Student: What catches my eye on this target, the endoribonuclease YbeY from an Armatimonadota bacterium, is an acid in greasy company: an aspartate on a strand, beside leucine, phenylalanine and valine. Here are the two chains.

Target, YbeY: MSLTISGPAHPKVNRRRLRALTKRLLQSEGKSPAAEVSLLLCNDSLIRELNGRYRGIDSATDVLSFPQDAPRLLGDVVISVETAERQASEYGVTVQEEVERLLAHGVLHLLGYDHESETEAEVMQAKEEALFAAEQGNEAQALHR

Starting binder, a 68-residue helical minibinder: SPKLLNLPAMHILIKVFAVVLDNPGEEKDIAERKAIERLRQAAAEGKITEEELEAQIEVVERYFEANQ

A model of the two together, with the target as the first chain:
């Protein structure tokens, strides 16, 4: 199981944590150990061009998902770190926490979940909450030496 | 609902931008030319059509124009 991460380094984003989070999510969803996801961390300018070209919406967004019809490469997730920074400030969370939230959301879309109905939104939200509940436990544990 | 999207071609474009963004110290004119060359190579290898190549080149050109 792997997450390939591209884009500029960010001092408040720990990529090892992103890989660990993705591995936990894919394992909990019963995906093959060979499953792969590609993450592109970019800016508002690039994600705006991608959103315009492929969804017909001329604006930046926080995350886009591009599923692939292949058992190994699940697809690509694209996150605007600039939008993530603004949302982190608005929600009162760290940039790391917001990037993790967006990544989990994007990976669930690659797995075929969506949130077009109330029931689908509830399923996605429950999976995200369970994932981040485990993350909070791991952070509490890491504070002990 | 959403317009038809060419999702397999998106992976090619995203990988091209991954290289661009992983080399931020490169001069922008050089980075743009290399990105377009990678798209042309993908088309020569049959990974994207000539129509998709033209559209993806426009995306690259708009990106670099906005980030000059």
């Amino acid at each position: 199981m792997s997450l390939t991460i591209s884009g500029p380094a960010h001092p408040k984003v720990n990529r090892r944590r992103l890989r660990a989070l993705t591995k936990r999510l894919l394992q909990s969803e019963g995906k093959s150990p060979a499953a792969e996801v590609s993450l592109l961390l970019c800016n508002d300018s690039l994600i705006r061009e991608l959103n315009g070209r492929y969804r017909g919406i001329d604006s930046a967004t926080d995350v886009l998902s591009f599923p692939q019809d292949a058992p190994r490469l699940l697809g690509d997730v694209v996150i605007s770190v600039e939008t993530a920074e603004r949302q982190a400030s608005e929600y009162g969370v760290t940039v790391q926490e917001e990037v993790e939230r967006l990544l989990a959301h994007g990976v669930l879309h690659l797995l075929g979940y969506d949130h077009e109905s109330e029931t689908e939104a509830e399923v996605m939200q429950a999976k995200e909450e369970a994932l981040f509940a485990a993350e909070q436990g791991n952070e509490a544990q890491a504070l002990h030496r | 609902s959403p317009k038809l999207l060419n999702l397999p071609a998106m992976h090619i474009l995203i990988k091209v931008f991954a290289v661009v963004l992983d080399n931020p110290g490169e001069e922008k004119d050089i980075a743009e030319r290399k990105a377009i060359e990678r798209l042309r190579q993908a088309a020569a290898e049959g990974k994207i059509t000539e129509e998709e190549l033209e559209a993806q080149i426009e995306v690259v050109e708009r990106y670099f124009e906005a980030n000059q």

What meets that aspartate?

Tutor: It is target Asp76. Binder His11 hydrogen-bonds to it, and binder Ile14 packs on it and on target Leu40, Phe66 and Val78. Both sit on helix 1, which shares the interface with helix 3. Everything here, structures and binding outcomes alike, is computed from models of the complex, not measured, so whether any design really binds is unknown.

Student: The first round makes two substitutions on helix 1: I14E, and D22Y further along. How do they change affinity for the target?

Tutor: They probably lower it, by a large predicted margin, so the parent sequence stays as it is. Asp22 starts with side-chain hydrogen bonds to target Ser6 and to the backbone of target Gly7. With both residues changed, the model gives no pose reliable enough to show new contacts. Glu14 likely hurts by bringing negative charge to a greasy patch beside acidic Asp76; the share due to Tyr22 can't be separated.

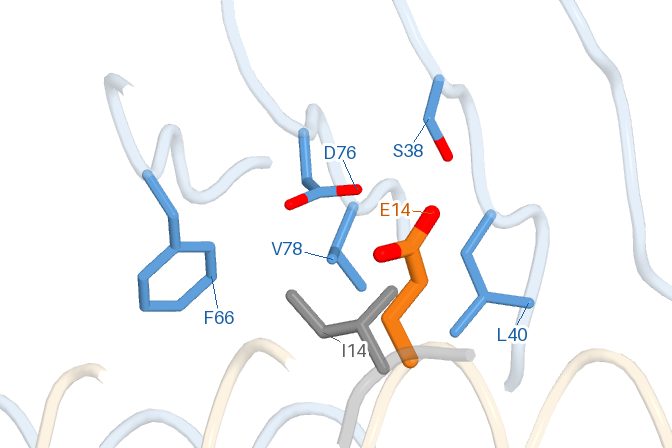
I14E laid onto the earlier pose, with the old side chain gray, the new one orange, and target residues including Leu40, Phe66, Asp76 and Val78 blue. Here and below, any dashes link polar atoms that lie close in one sampled model; some don't hold up in repeat predictions, and the text doesn't count them.

Student: Next come I14R and Y63D, the second on helix 3, where Tyr63 packs on target Leu46. Do they favour or disfavour binding?

Tutor: They are predicted to disfavour it strongly, and the parent sequence is kept. Again no trustworthy pose emerges. Arg14 could in principle attract Asp76, yet it must also sit among Leu40, Phe66 and Val78, and Asp63 puts a charge against Leu46. Poor burial of charge is a reasonable inference for the pair.

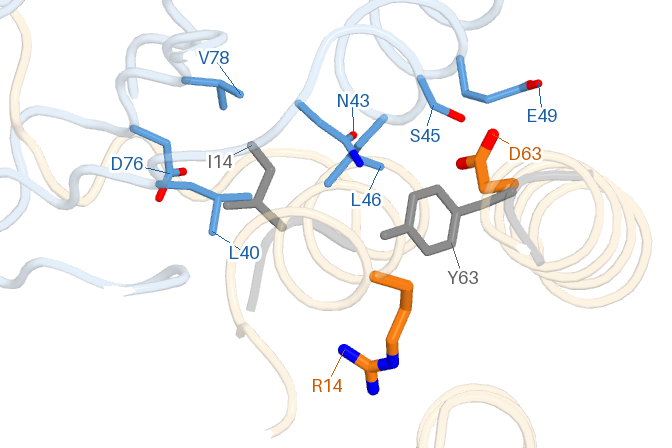
I14R and Y63D laid onto the earlier pose, near target Leu40, Asp76, Val78, Ser45 and Leu46.

Student: True or false: F17A on helix 1 with A55R on helix 3 would cost the binder some of its binding?

Tutor: True, and the predicted loss is large; the parent sequence stands. Phe17 packs on target Leu46, and Ala17 still does, but with a much smaller side chain. Ala55 packs on target Arg53, whereas Arg55 makes no steady contact. Binder Arg62 and Asn67 also lose their contacts with target Glu49 and Ser45. Lost bulk at 17 and like charges near Arg53 are both plausible causes, and this round can't tell them apart.

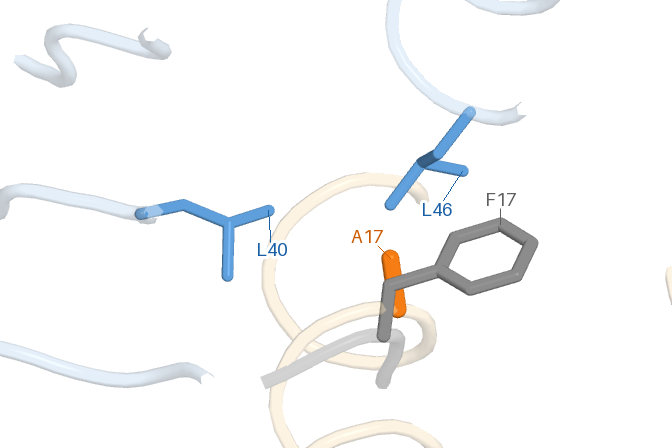
F17A beside target Leu40 and Leu46.

Student: Now L5I, in the loop before helix 1, and M10F on helix 1. Do they sacrifice binding strength?

Tutor: No, predicted strength is about the same, and the parent sequence is retained. Residue 5 has no steady target contact before or after. Met10 packs on target Leu50, Tyr54 and Phe66; Phe10 keeps all three and adds Asp76 and Val78. Meanwhile binder Leu13 loses Leu50 and Ile14 loses Phe66, so gains and losses may simply offset.

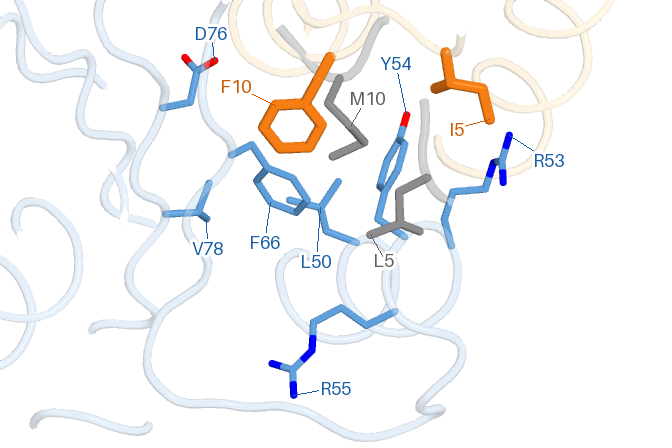
M10F and L5I near target Leu50, Tyr54, Phe66, Asp76 and Val78.

Student: Suppose H11K and I14N, both on helix 1, were introduced. What would happen to binding?

Tutor: It would probably weaken a great deal, so the parent sequence is unchanged. His11 gives up its hydrogen bond to Asp76, and Lys11 only grazes Asp76 and Leu73. Asn14 holds on to Leu40 alone, and the whole pose shifts. A polar side chain at 14 probably suits this greasy patch poorly, though the lysine may contribute.

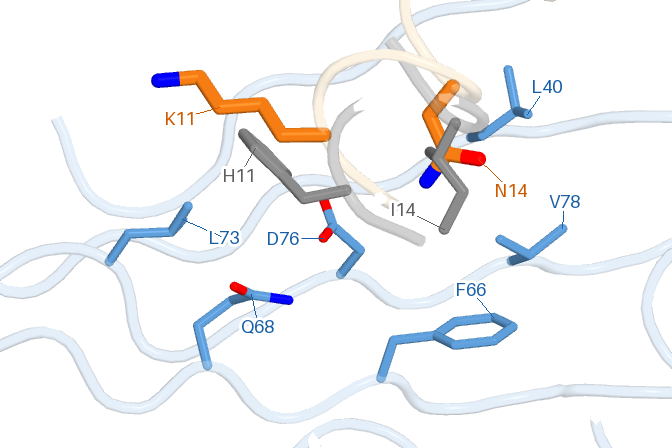
I14N and H11K near target Leu40, Phe66, Leu73, Asp76 and Val78.

Student: Assume L5Y and I14W were built together. Would the variant beat the parent sequence?

Tutor: Probably not; it is predicted to fall far short, and the parent sequence remains. Yet Trp14 keeps every contact of Ile14, adds target Leu50, and hydrogen-bonds to Asp76, while Tyr5 touches Phe66 and Pro67 only lightly. Elsewhere, His11 loses its packing on Asp76 and Leu13 its packing on Leu50. The contact list doesn't explain so large a drop; tryptophan's size crowding its neighbours is one possibility.

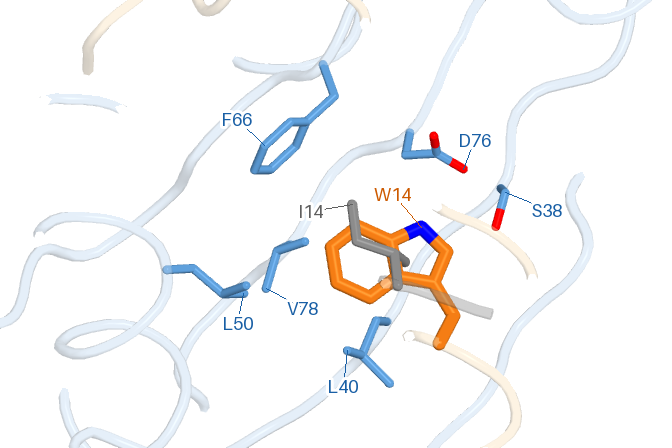
I14W beside target Leu40, Leu50, Phe66, Asp76 and Val78.

Student: L5T and D22L are next, the second removing the acid near Ser6. How do they change affinity?

Tutor: They probably leave it about unchanged, and the parent sequence carries on. Thr5 makes no steady contact. Leu22 loses both of Asp22's hydrogen bonds and merely brushes Gly7. That suggests those bonds add little to the predicted binding, at least in this pairing.

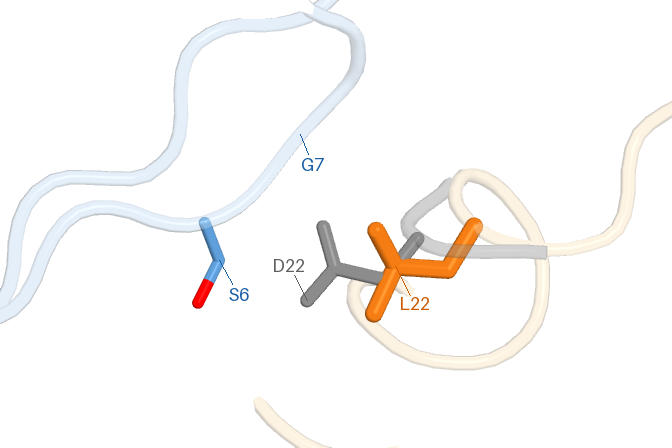
D22L beside target Ser6 and Gly7.

Student: Comment on L21Q with Y63D. Leu21, on helix 1, packs on target Pro8, Leu40 and Cys42. Does the pair favour binding?

Tutor: It is predicted to disfavour binding, by a wide margin, so the parent sequence is kept. Gln21 still packs on Pro8 and Cys42 and reaches Leu46, but loses Leu40. Asp63 has no steady contact at all, and Arg62 and Asn67 lose theirs with Glu49 and Ser45. Swapping two largely nonpolar contacts for polar or charged groups is the likely problem, with the blame shared.

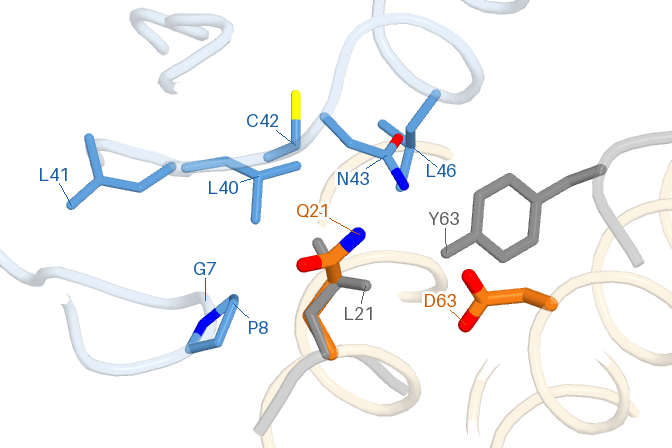
L21Q and Y63D near target Pro8, Leu40, Cys42 and Leu46.

Student: True or false: A55E and A66L, both on helix 3, would cost the binder some of its binding?

Tutor: False; binding is predicted to hold at about the same level, and the parent sequence stays. Glu55 only grazes Arg53 and Tyr54, where Ala55 packed on Arg53. Leu66 brushes Glu49 instead of Ser45. Binder Glu58 gains a salt bridge with Arg53, while Leu13 loses Leu50. An acid near Arg53 is at least compatible in charge.

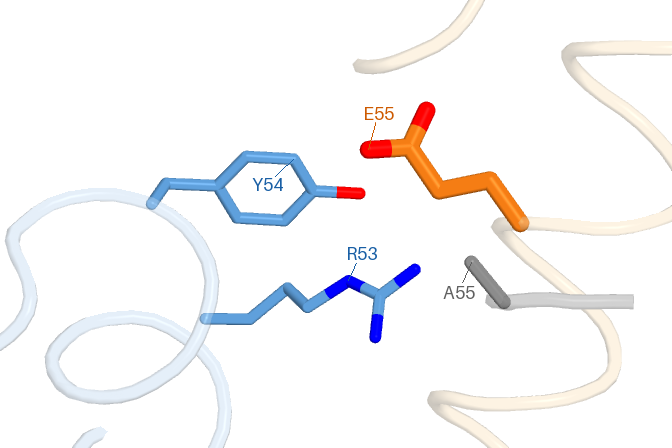
A55E beside target Arg53 and Tyr54.

Student: Does L7V, at the start of helix 1, together with Y63K, sacrifice binding strength?

Tutor: Yes, much of it is predicted to go, and the parent sequence is untouched. Val7 trades Pro67 for Tyr54 and Phe66 and keeps its backbone hydrogen bond to Gln68. Lys63 only skims Ser45, Leu46 and Glu49, and the pose shifts, with Ile14 losing Phe66 and Val78. Losing tyrosine's broad aromatic face at 63 may matter most, but the pair doesn't isolate it.

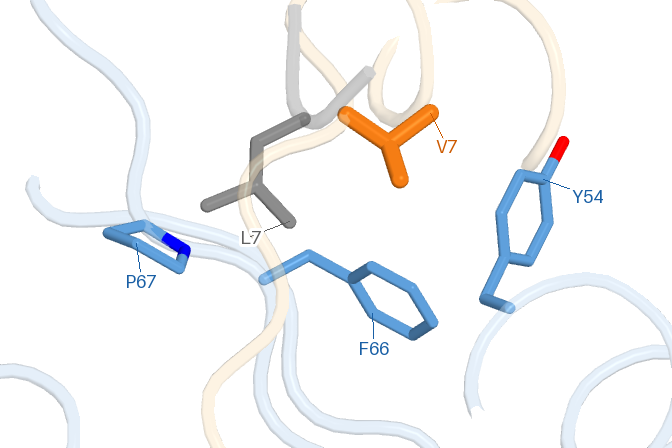
L7V beside target Tyr54, Phe66 and Pro67.

Student: Suppose L13T and I14Q, neighbours on helix 1, were introduced. What would happen?

Tutor: Binding would probably weaken severely, so the parent sequence is kept. Thr13 loses Leu13's packing on Leu50. Gln14 hydrogen-bonds to target Ser38 and packs on Leu40 and Asp76, but loses Phe66 and Val78, and the pose shifts. The new hydrogen bond likely doesn't repay the lost greasy contact.

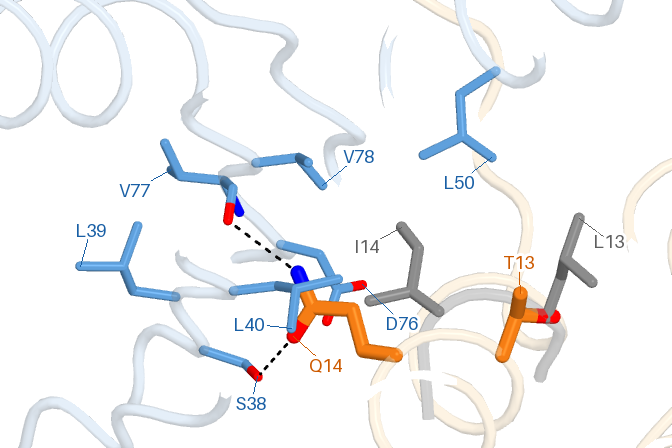
I14Q and L13T near target Ser38, Leu40, Leu50, Asp76 and Val78.

Student: Now L7P, with G25D in a loop away from the target. Would that variant beat the parent sequence?

Tutor: Most likely, yes; the prediction is plainly better, so both substitutions join the parent sequence. Pro7 packs on Tyr54 rather than Pro67 and keeps the backbone hydrogen bond to Gln68. His11 now packs on Gln68 as well. Asp25, like Gly25, touches nothing on the target. These contact changes are too small to explain the gain, and neither substitution can claim it alone.

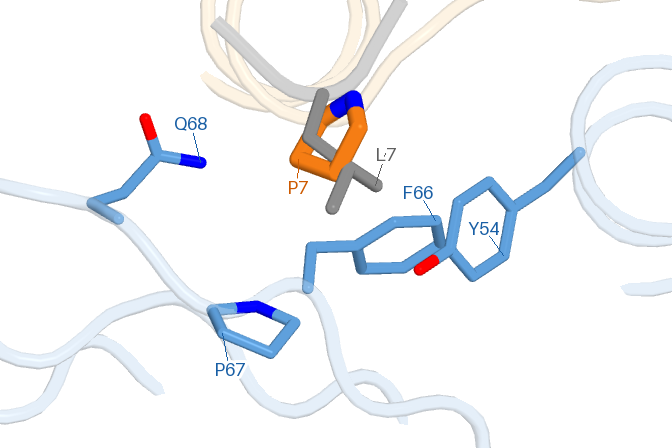
L7P beside target Tyr54, Phe66, Pro67 and Gln68.

Student: From that new parent, P8A on helix 1 and A44R on helix 2. How do they change affinity?

Tutor: They probably raise it, again plainly, and both are carried forward. Ala8 grazes Gln68 just as Pro8 did, and position 44 has no target contact either way. The gains lie elsewhere: Pro7 also packs on target Pro67, and binder Asn67 hydrogen-bonds to target Asn43. The benefit may be indirect, and its source is unresolved.

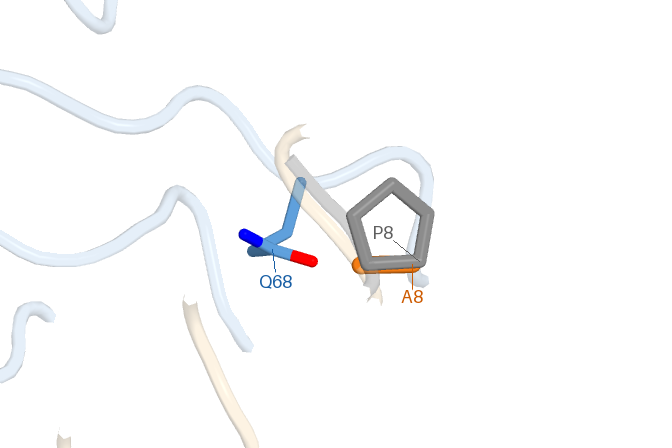
P8A beside target Gln68.

Student: Comment on K3F, in the leading loop, with A66H near the end of helix 3.

Tutor: It neither favours nor disfavours binding in the prediction, so the parent sequence holds. Lys3 only grazes Arg53; Phe3 makes a backbone hydrogen bond to it. His66 brushes Glu49 rather than Ser45. Ala55 gains packing on Arg53 while Val59 loses Glu49, a small trade at the edge.

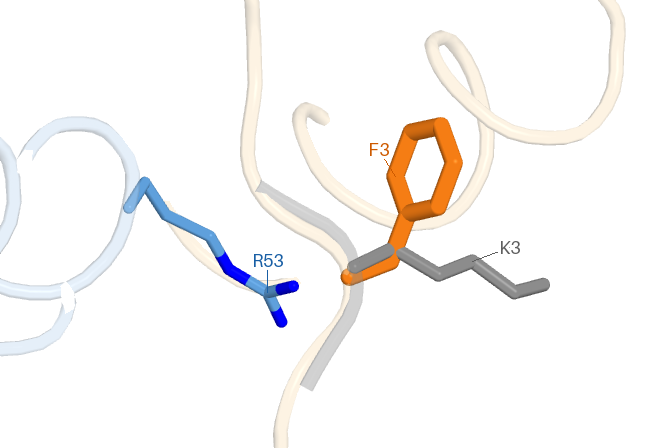
K3F beside target Arg53.

Student: True or false: P7F with D22Q would cost the binder some of its binding?

Tutor: True, some predicted binding is lost, and the parent sequence is kept. Phe7 preserves every contact of Pro7, including the backbone hydrogen bond to Gln68. Gln22 loses Asp22's hydrogen bonds and only grazes Ser6. That is a tempting explanation, but D22L lost the same bonds at no clear cost, so the contacts leave the cause open.

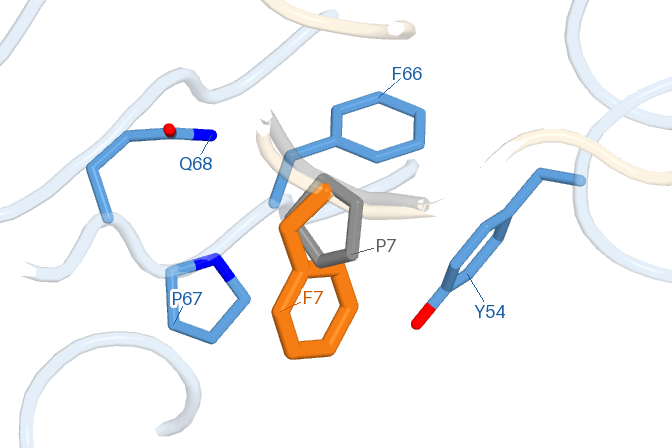
P7F beside target Tyr54, Phe66, Pro67 and Gln68.

Student: Does L5R with I14V sacrifice binding strength?

Tutor: No, strength is predicted to be about the same, and the parent sequence stays. In the current model Leu5 packs on Arg53 and pairs with its backbone; Arg5 does both with Tyr54 instead. Val14 loses Val78 but keeps Leu40, Phe66 and Asp76. It is still nonpolar and only slightly smaller, which probably explains why it is tolerated.

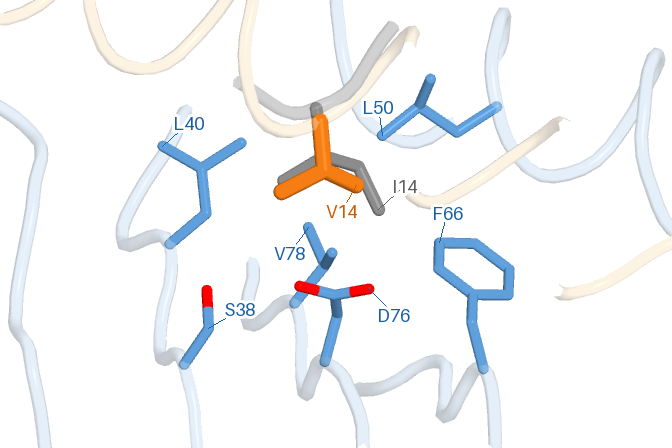
I14V beside target Leu40, Phe66, Asp76 and Val78.

Student: Suppose P7L and A55Q were introduced. What would happen to binding?

Tutor: Probably little change, so the parent sequence remains. Leu7 makes the same contacts as Pro7, and Gln55 grazes Arg53 as Ala55 does. His11 loses its packing on Asp76. With leucine back at 7 and the prediction level, the earlier gain can't be pinned on proline.

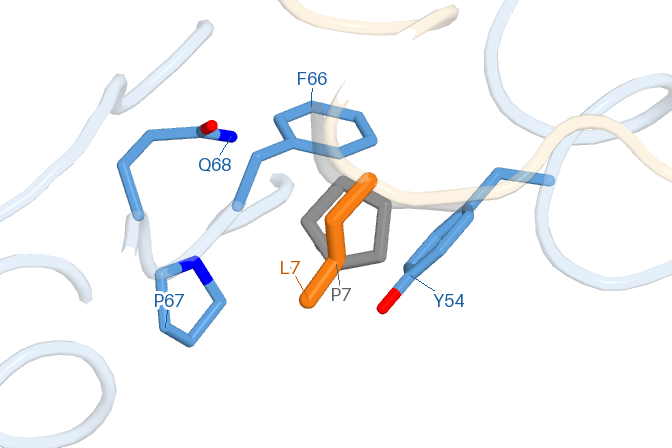
P7L beside target Tyr54, Phe66, Pro67 and Gln68.

Student: And A55W with Y63R, both on helix 3: would that variant beat the parent sequence?

Tutor: Probably not; it is predicted to fall far short, and the parent sequence is kept. Arg63 still packs on Leu46 and adds packing and a hydrogen bond at Ser45. Trp55 merely grazes Arg53. But Leu21 loses Leu40 and Cys42, and Glu58 loses its salt bridge with Arg53. A charged group against Leu46 is a likely liability, though bulky Trp55 may share the blame.

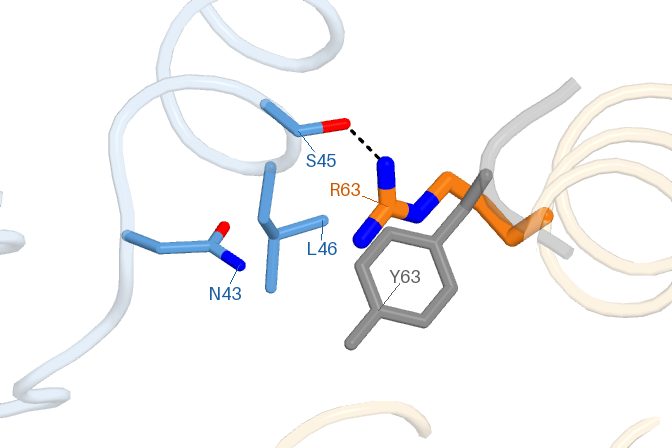
Y63R beside target Asn43, Ser45 and Leu46.

Student: How do K3R and R62K, two swaps of one basic residue for another, change affinity?

Tutor: They probably leave it about unchanged, so the parent sequence stands. Arg3 grazes Arg53 as Lys3 did. Lys62 still packs on Glu49 but loses the salt bridge. Keeping a positive charge near that acid may be enough.

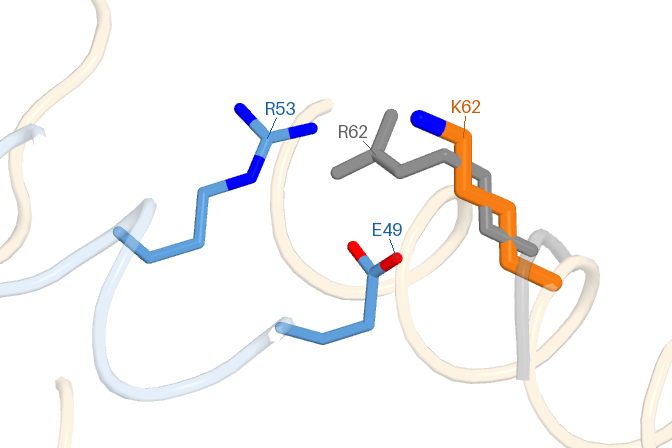
R62K beside target Glu49 and Arg53.

Student: Where does that leave the design?

Tutor: The overall best carries L7P, G25D, P8A and A44R, and is predicted to bind far better than the start.

Final binder: SPKLLNPAAMHILIKVFAVVLDNPDEEKDIAERKAIERLRQAAREGKITEEELEAQIEVVERYFEANQ

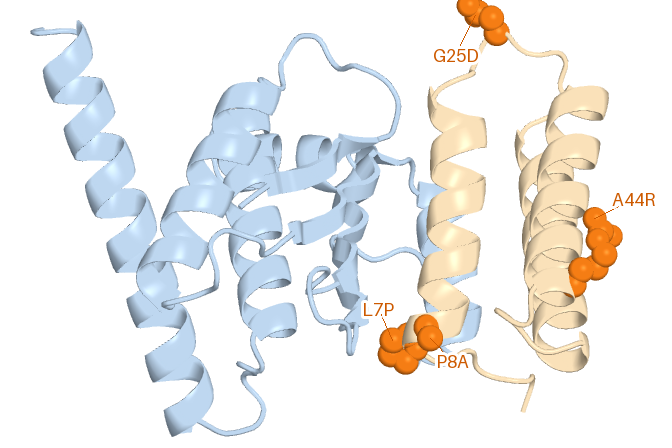
The whole final complex, with the target pale blue, the binder pale orange, and the side chains that differ from the start as orange spheres.

Student: So what does this target want from a binder?

Tutor: The predictions favor a medium-sized nonpolar side chain at position 14, facing Leu40, Phe66, Asp76 and Val78. Isoleucine serves and valine is tolerated, while every polar or charged replacement, and tryptophan, came with a large loss. Keep tyrosine at 63 against Leu46: aspartate, lysine and arginine all fared badly there. Each of those trials had a partner, but the pattern repeats.

More tentatively, keep Phe17 on Leu46, Leu21 on Pro8, Leu40 and Cys42, and His11 on Asp76, since each was changed only alongside another suspect. Position 10 wants a large nonpolar group; methionine and phenylalanine look equal.

The rim is more forgiving. Position 7 accepts proline or leucine, position 62 either basic residue beside Glu49, and Asp22's hydrogen bonds look helpful at most. Near Arg53, an acid such as Glu58 fits the charge. Above all, avoid putting charge into the greasy centre, and don't assume that an extra hydrogen bond there will pay for it.